# Varying a minibinder against a DUF2487 protein

The target is a DUF2487 domain-containing protein from Bacillales, and the sequence used here may be just one domain of it.

Target sequence: MKYTVQDMTIFQQQKQFIDTAIVPLVQLDFSEQALLQSSMAASYLLSLTNYIEQQFKGRMVLLPPVCYTMMLRSPTLLQNIHEELENGGFRHIFYITTDVSWRTIDAEKAIIWLPPIPLESMDQNVRKSILEDQLKQILPTFLADWNTGQ

The site centers on a proline-rich, largely nonpolar stretch from W113 to P118. Around it lie L36, Q37, M40 and R103, along with a mostly helical run from S121 to P140 that mixes hydrophobic, polar and charged side chains.

The binder has 63 residues, forming two helices joined by a loop.

Starting sequence: MTRQELIEYLNEETAHFNEILPLFKEAFKKSGLSPEYARETIKAFVENFKEFQETIREMIRNA

This is the structural model for those sequences.
Amino acid sequence: MKYTVQDMTIFQQQKQFIDTAIVPLVQLDFSEQALLQSSMAASYLLSLTNYIEQQFKGRMVLLPPVCYTMMLRSPTLLQNIHEELENGGFRHIFYITTDVSWRTIDAEKAIIWLPPIPLESMDQNVRKSILEDQLKQILPTFLADWNTGQ
Amino acid sequence: MTRQELIEYLNEETAHFNEILPLFKEAFKKSGLSPEYARETIKAFVENFKEFQETIREMIRNA
Repeated sequence: MKYTVQDMTIFQQQKQFIDTAIVPLVQLDFSEQALLQSSMAASYLLSLTNYIEQQFKGRMVLLPPVCYTMMLRSPTLLQNIHEELENGGFRHIFYITTDVSWRTIDAEKAIIWLPPIPLESMDQNVRKSILEDQLKQILPTFLADWNTGQ
Repeated sequence: MTRQELIEYLNEETAHFNEILPLFKEAFKKSGLSPEYARETIKAFVENFKEFQETIREMIRNA
């Protein structure tokens, strides 16, 4: 499911089955030193999260990315978004990022960190194979959280 | 999954990672990103895969 009128109409009717939210966390950095690396990291993350949504259409909603700069990265950045998603009926909320700084911030939320991969420099067949492998590596985290609730 | 199925899964994923790792290195060379950023990112990718392997090994120990 994506954040569209069409999909959210279905979501409203199927909340007991569509119980998982995926939220991409994208750092913006326009400095000369970091622009290309931050843009590669963002495009990778959006490709990965689109791929994950396609595999779990019957259970997951992929939300629009939360974009932030270094000064906004904090334990409280996600608090109001998290409350909104809980109130929306999501039992499982995953934040996915390539920004390693989140590994040391607030253990109270499910934040999945992955190193970025320059997919733009790869053939399409290789891109798909890599996204499949990355999902396989994340899958234990989804299954653990899904199984804890029942 | 059985213990044996987990062992086979771990071996298959490890073999596939070793096939893909050179492709990551080549993609970074084509990307125009700095060699220093590429080295650190590839290192992080290898370390993240090692964490995944340990997750599967723990599942094997508990199977």

All structures and binding outcomes here are computed from modelled interfaces, not measured. Each trial makes one mutation in the best design so far, called the parent. Mutations are always in the binder.

1. The first trial evaluates I20K, in helix 1, where the isoleucine rests against target I130. This binder is predicted to bind far more strongly than the parent, and K20 is carried forward. The lysine still touches I130, and adds a hydrogen bond to target S129 and a salt bridge to target D133. Nearby contacts shift too, but the gain probably comes from a side chain with both a nonpolar stem and a positive tip.

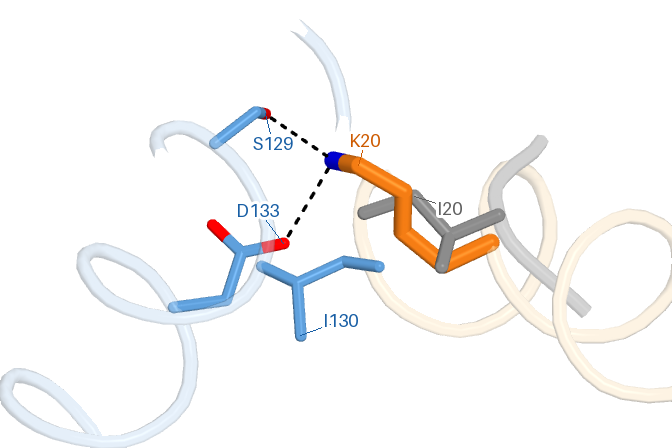
I20K beside target S129, I130 and D133, with the old side chain in gray, the new one in orange and target residues in blue. Each close-up shows one of several predicted models, with close polar atoms joined by dashes; the discussion ignores those that don't recur across predictions.

2. The next change is H16R, replacing a helix 1 histidine that hydrogen-bonds to target D133. The predicted outcome is a decline, so H16 stays. Arginine still touches D133 but loses the hydrogen bond, and its charge sits near target K136, which likely repels it.

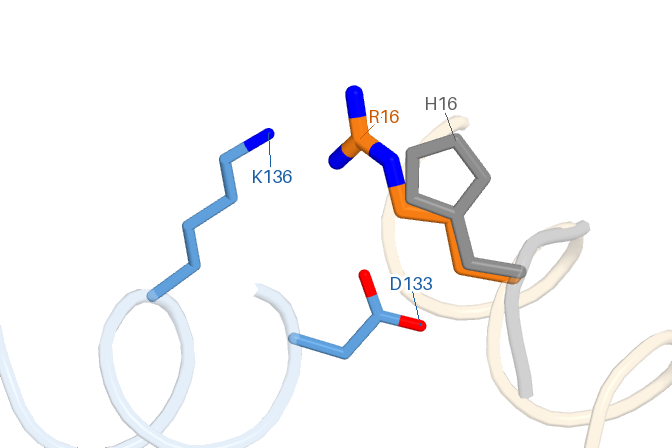
H16R with target D133 and K136.

3. F28Q replaces a helix 1 ring that lies against target M40 and P118. In the model, it leaves the binder about as sticky as before, and F28 stays. Glutamine keeps the P118 contact and gives up M40, suggesting that this position need not reach both.

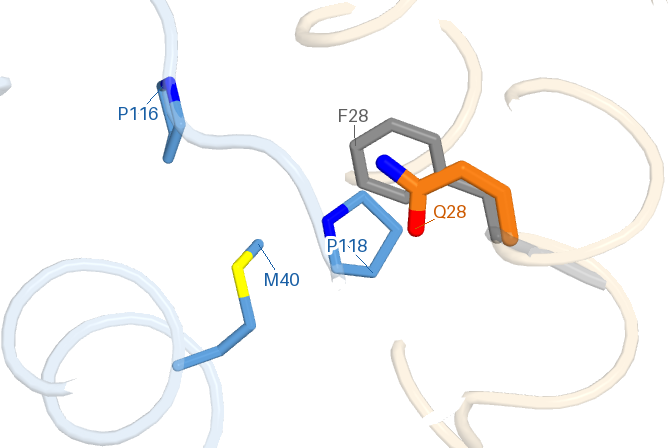
F28Q with target M40, P116 and P118.

4. A44L enlarges a helix 2 alanine that touches target W113 and P115. The predicted effect is neutral, and the parent stands. Leucine meets W113 but not P115, so its extra bulk seems to buy nothing.

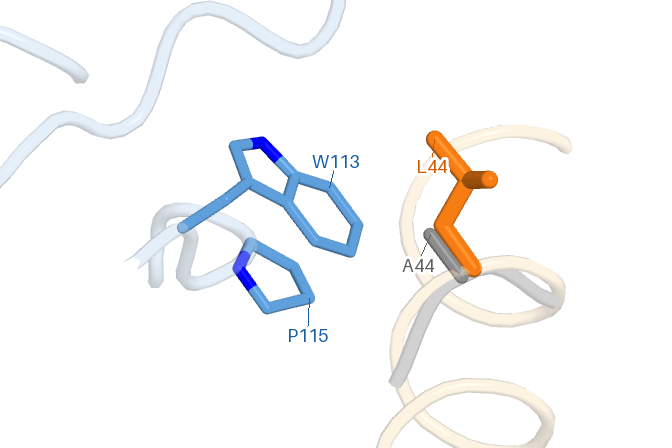
A44L with target W113 and P115.

5. A44Q puts a polar side chain in place of the same alanine. Variant and parent are expected to bind about equally, so A44 remains. Glutamine touches both target W113 and P115, and the position appears to tolerate polarity as well as size.

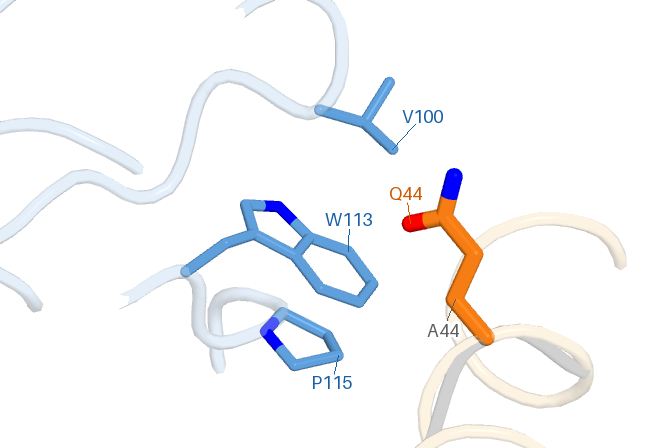
A44Q with target V100, W113 and P115.

6. This trial evaluates F45I, in helix 2, where the phenylalanine contacts target P115 and I117. The variant is predicted to bind more strongly and becomes the parent. Isoleucine touches only P115, and binder F49 loses contact with target Q137. The contacts do not explain the gain, though a smaller side chain may sit more comfortably against the target loop.

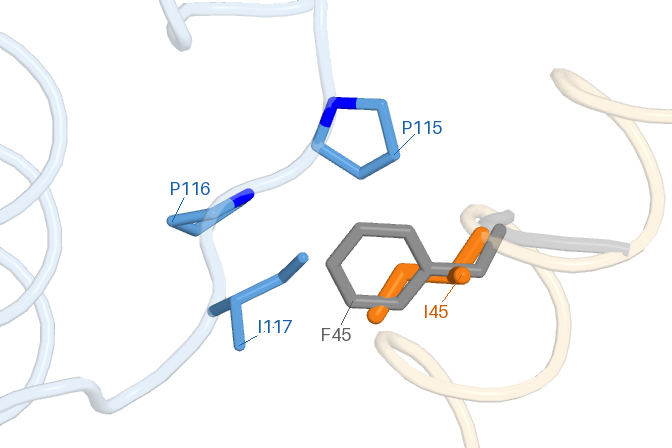
F45I with target P115, P116 and I117.

7. Back in helix 1, E13I removes a glutamate that leans on target K136 and sits near the like charge of target D133. Predicted binding is essentially unchanged, and E13 stays. Isoleucine also leans on K136, which suggests the charge is dispensable.

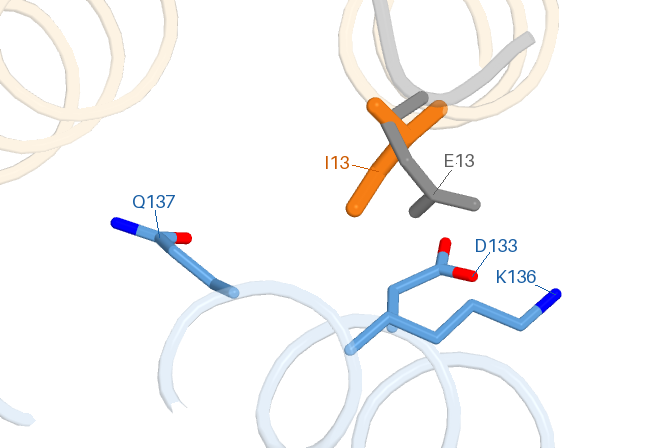
E13I with target D133, K136 and Q137.

8. I56M alters a helix 2 residue that only grazes target P140. It makes the modelled binder stickier, and M56 is carried forward. Methionine also just grazes P140, so the contacts offer no explanation.

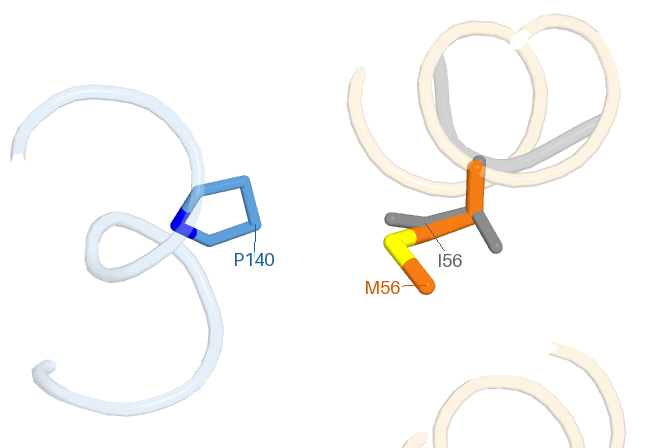
I56M with target P140.

9. E13D shortens the glutamate near target D133, which in this parent both rests on target K136 and forms a salt bridge with it. The predicted effect is strongly unfavorable, and the mutation is dropped. Aspartate keeps the salt bridge but no longer lies along the lysine. Despite some new contacts elsewhere, binder Y9 loses its hold on K136, and binder H16 loses its hydrogen bond to D133. The shorter side chain, also a poorer helix former, may disturb how helix 1 sits.

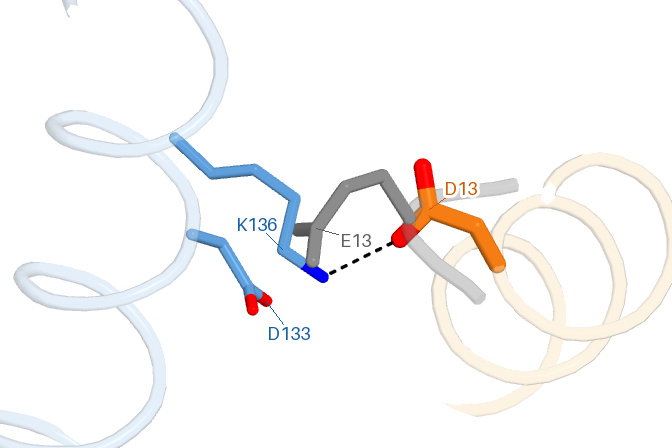
E13D with target D133 and K136.

10. E13M trades that same glutamate, with its salt bridge to target K136, for a long nonpolar chain. Variant and parent are predicted to bind about the same, and E13 stays. Methionine touches target D133, K136 and Q137. Taken together, the variants here suggest that close packing against K136 matters more than pairing with its charge.

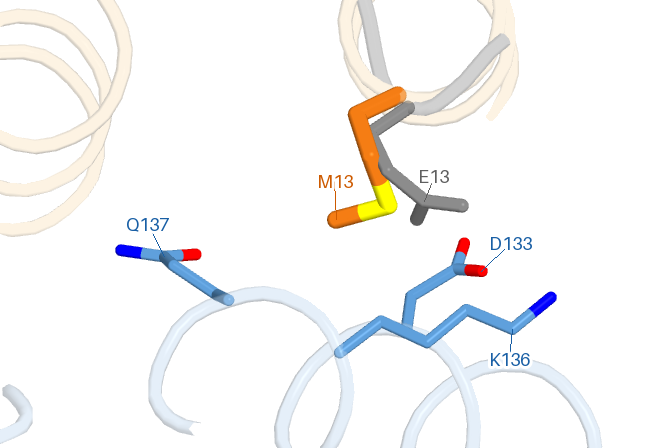
E13M with target D133, K136 and Q137.

11. H16N is evaluated next, at the histidine that hydrogen-bonds to target D133. This binder is expected to bind about as strongly as the parent, which is retained. Asparagine touches D133 without the hydrogen bond. That bond therefore looks optional, and arginine's earlier decline more likely reflects its charge or size.

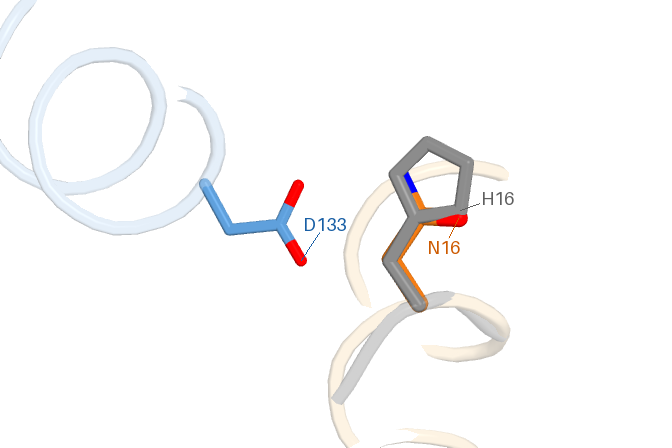
H16N with target D133.

12. With A44Y, an aromatic ring replaces the alanine beside target W113 and P115. The computed outcome is no real change, so A44 stays. Tyrosine keeps both contacts and also reaches target V100, but added contact here apparently counts for little.

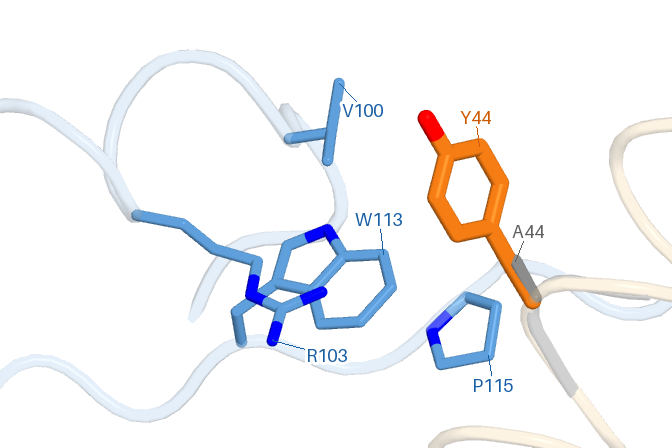
A44Y with target V100, R103, W113 and P115.

13. F52K replaces a helix 2 ring that sits against target Q137 and P140. It renders the binder less sticky in the prediction, and F52 stays. Lysine only brushes Q137 and loses P140, probably because a flexible, charged chain cannot stand in for a broad nonpolar face.

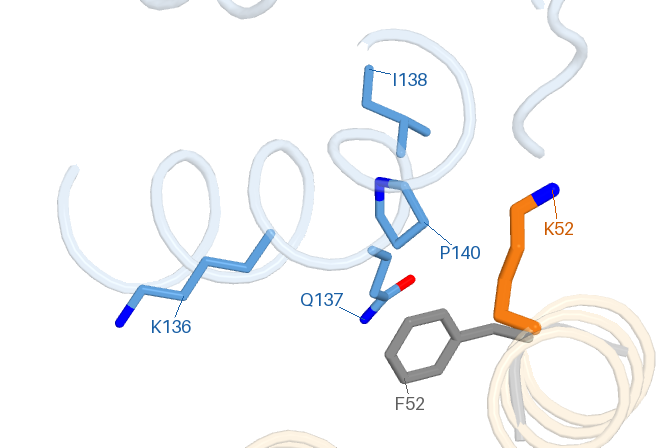
F52K with target K136, Q137, I138 and P140.

14. Y9E changes a helix 1 tyrosine that lies against target K136 and hydrogen-bonds to its backbone. The predicted effect is unfavorable, so Y9 is kept. Glutamate hardly reaches K136, and an opposite charge seems a poor substitute for the ring's reach and hydroxyl group.

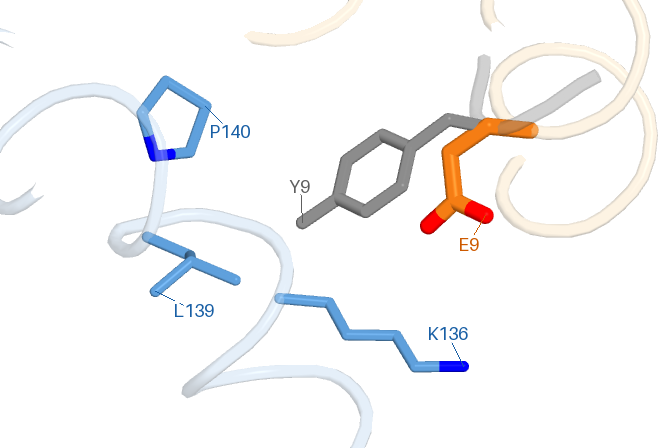
Y9E with target K136, L139 and P140.

15. G32L adds a side chain in the binder's loop, where glycine makes only glancing contact with target L36. The variant is predicted to bind much like the parent and is not kept. Leucine likewise just skims L36, so this position is probably peripheral. Binder A27 loses its backbone hydrogen bond to target S121 at no evident cost.

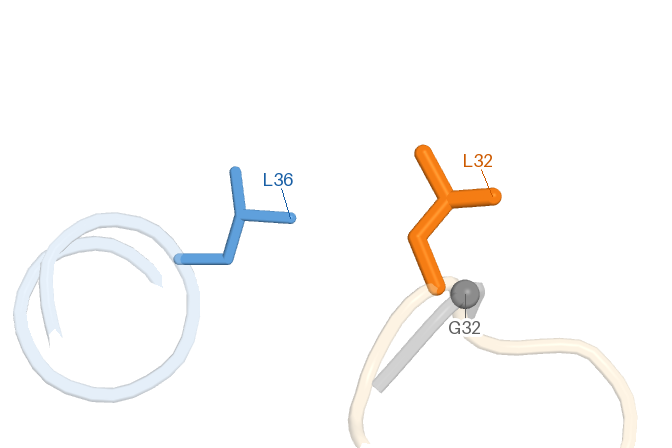
G32L with target L36.

16. This trial evaluates L33F, at a loop leucine nestled against target L36, Q37 and M40. Modelled binding is about as strong as the parent's, and L33 stays. Phenylalanine meets the same residues, while binder A27 loses its hydrogen bond to target S121 and binder S31 leaves target P118. The patch seems to accept either hydrophobic side chain.

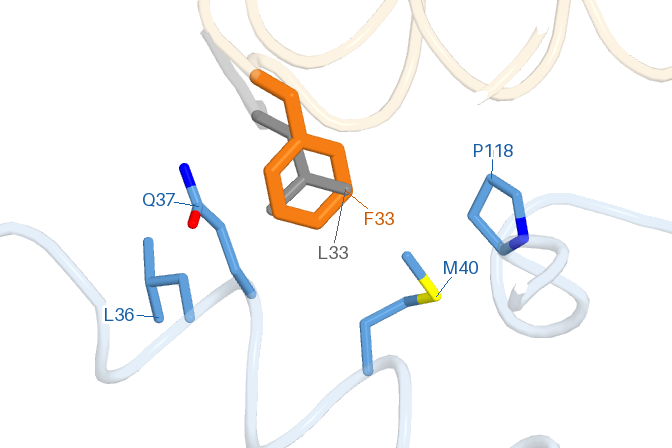
L33F with target L36, Q37, M40 and P118.

17. The mutation F52P puts proline in place of the ring that covers target Q137 and P140. The predicted outcome is a steep decline, and the parent stands. Proline makes no lasting target contact, and binder Y9 loses its hold on target K136. Because proline lacks the backbone NH that a helix relies on, it may also distort helix 2, which would explain why it fares worse than lysine.

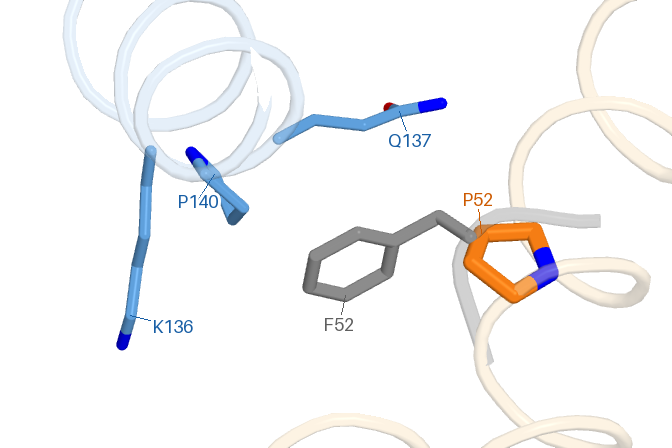
F52P with target K136, Q137 and P140.

The best design overall is the one from trial 8, carrying I20K, F45I and I56M. It is predicted to bind far better than the start, and its interface is modelled with confidence.

Final sequence: MTRQELIEYLNEETAHFNEKLPLFKEAFKKSGLSPEYARETIKAIVENFKEFQETMREMIRNA

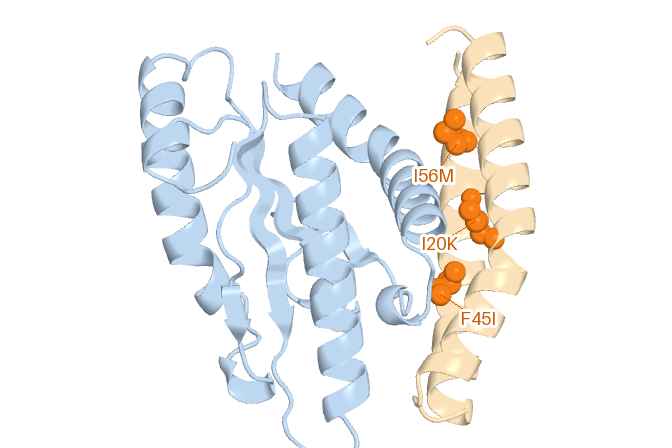
The whole final complex, with the target in pale blue, the binder in pale orange and the side chains changed by I20K, F45I and I56M as orange spheres.

So what does this target want from a binder? On helix 1, the predictions favor lysine at position 20, where it covers target I130 while bonding to S129 and D133. They also favor side chains that lie against target K136: tyrosine at 9, and glutamate, isoleucine or methionine at 13. Histidine and asparagine serve about equally at 16.

On helix 2, the predictions favor phenylalanine at 52 against target Q137 and P140. They also prefer isoleucine to phenylalanine at 45 and methionine to isoleucine at 56, for reasons the contacts leave open. Positions 28, 32, 33 and 44 tolerate the replacements tried without gaining from them. Binder F24, Y37, T41 and N48 also line the modelled interface, and binder E51 pairs with target R103, but their preferences are untested.

The predictions argue against arginine at 16 near target K136, a short aspartate at 13, glutamate in place of the ring at 9, and lysine or especially proline in place of the ring at 52.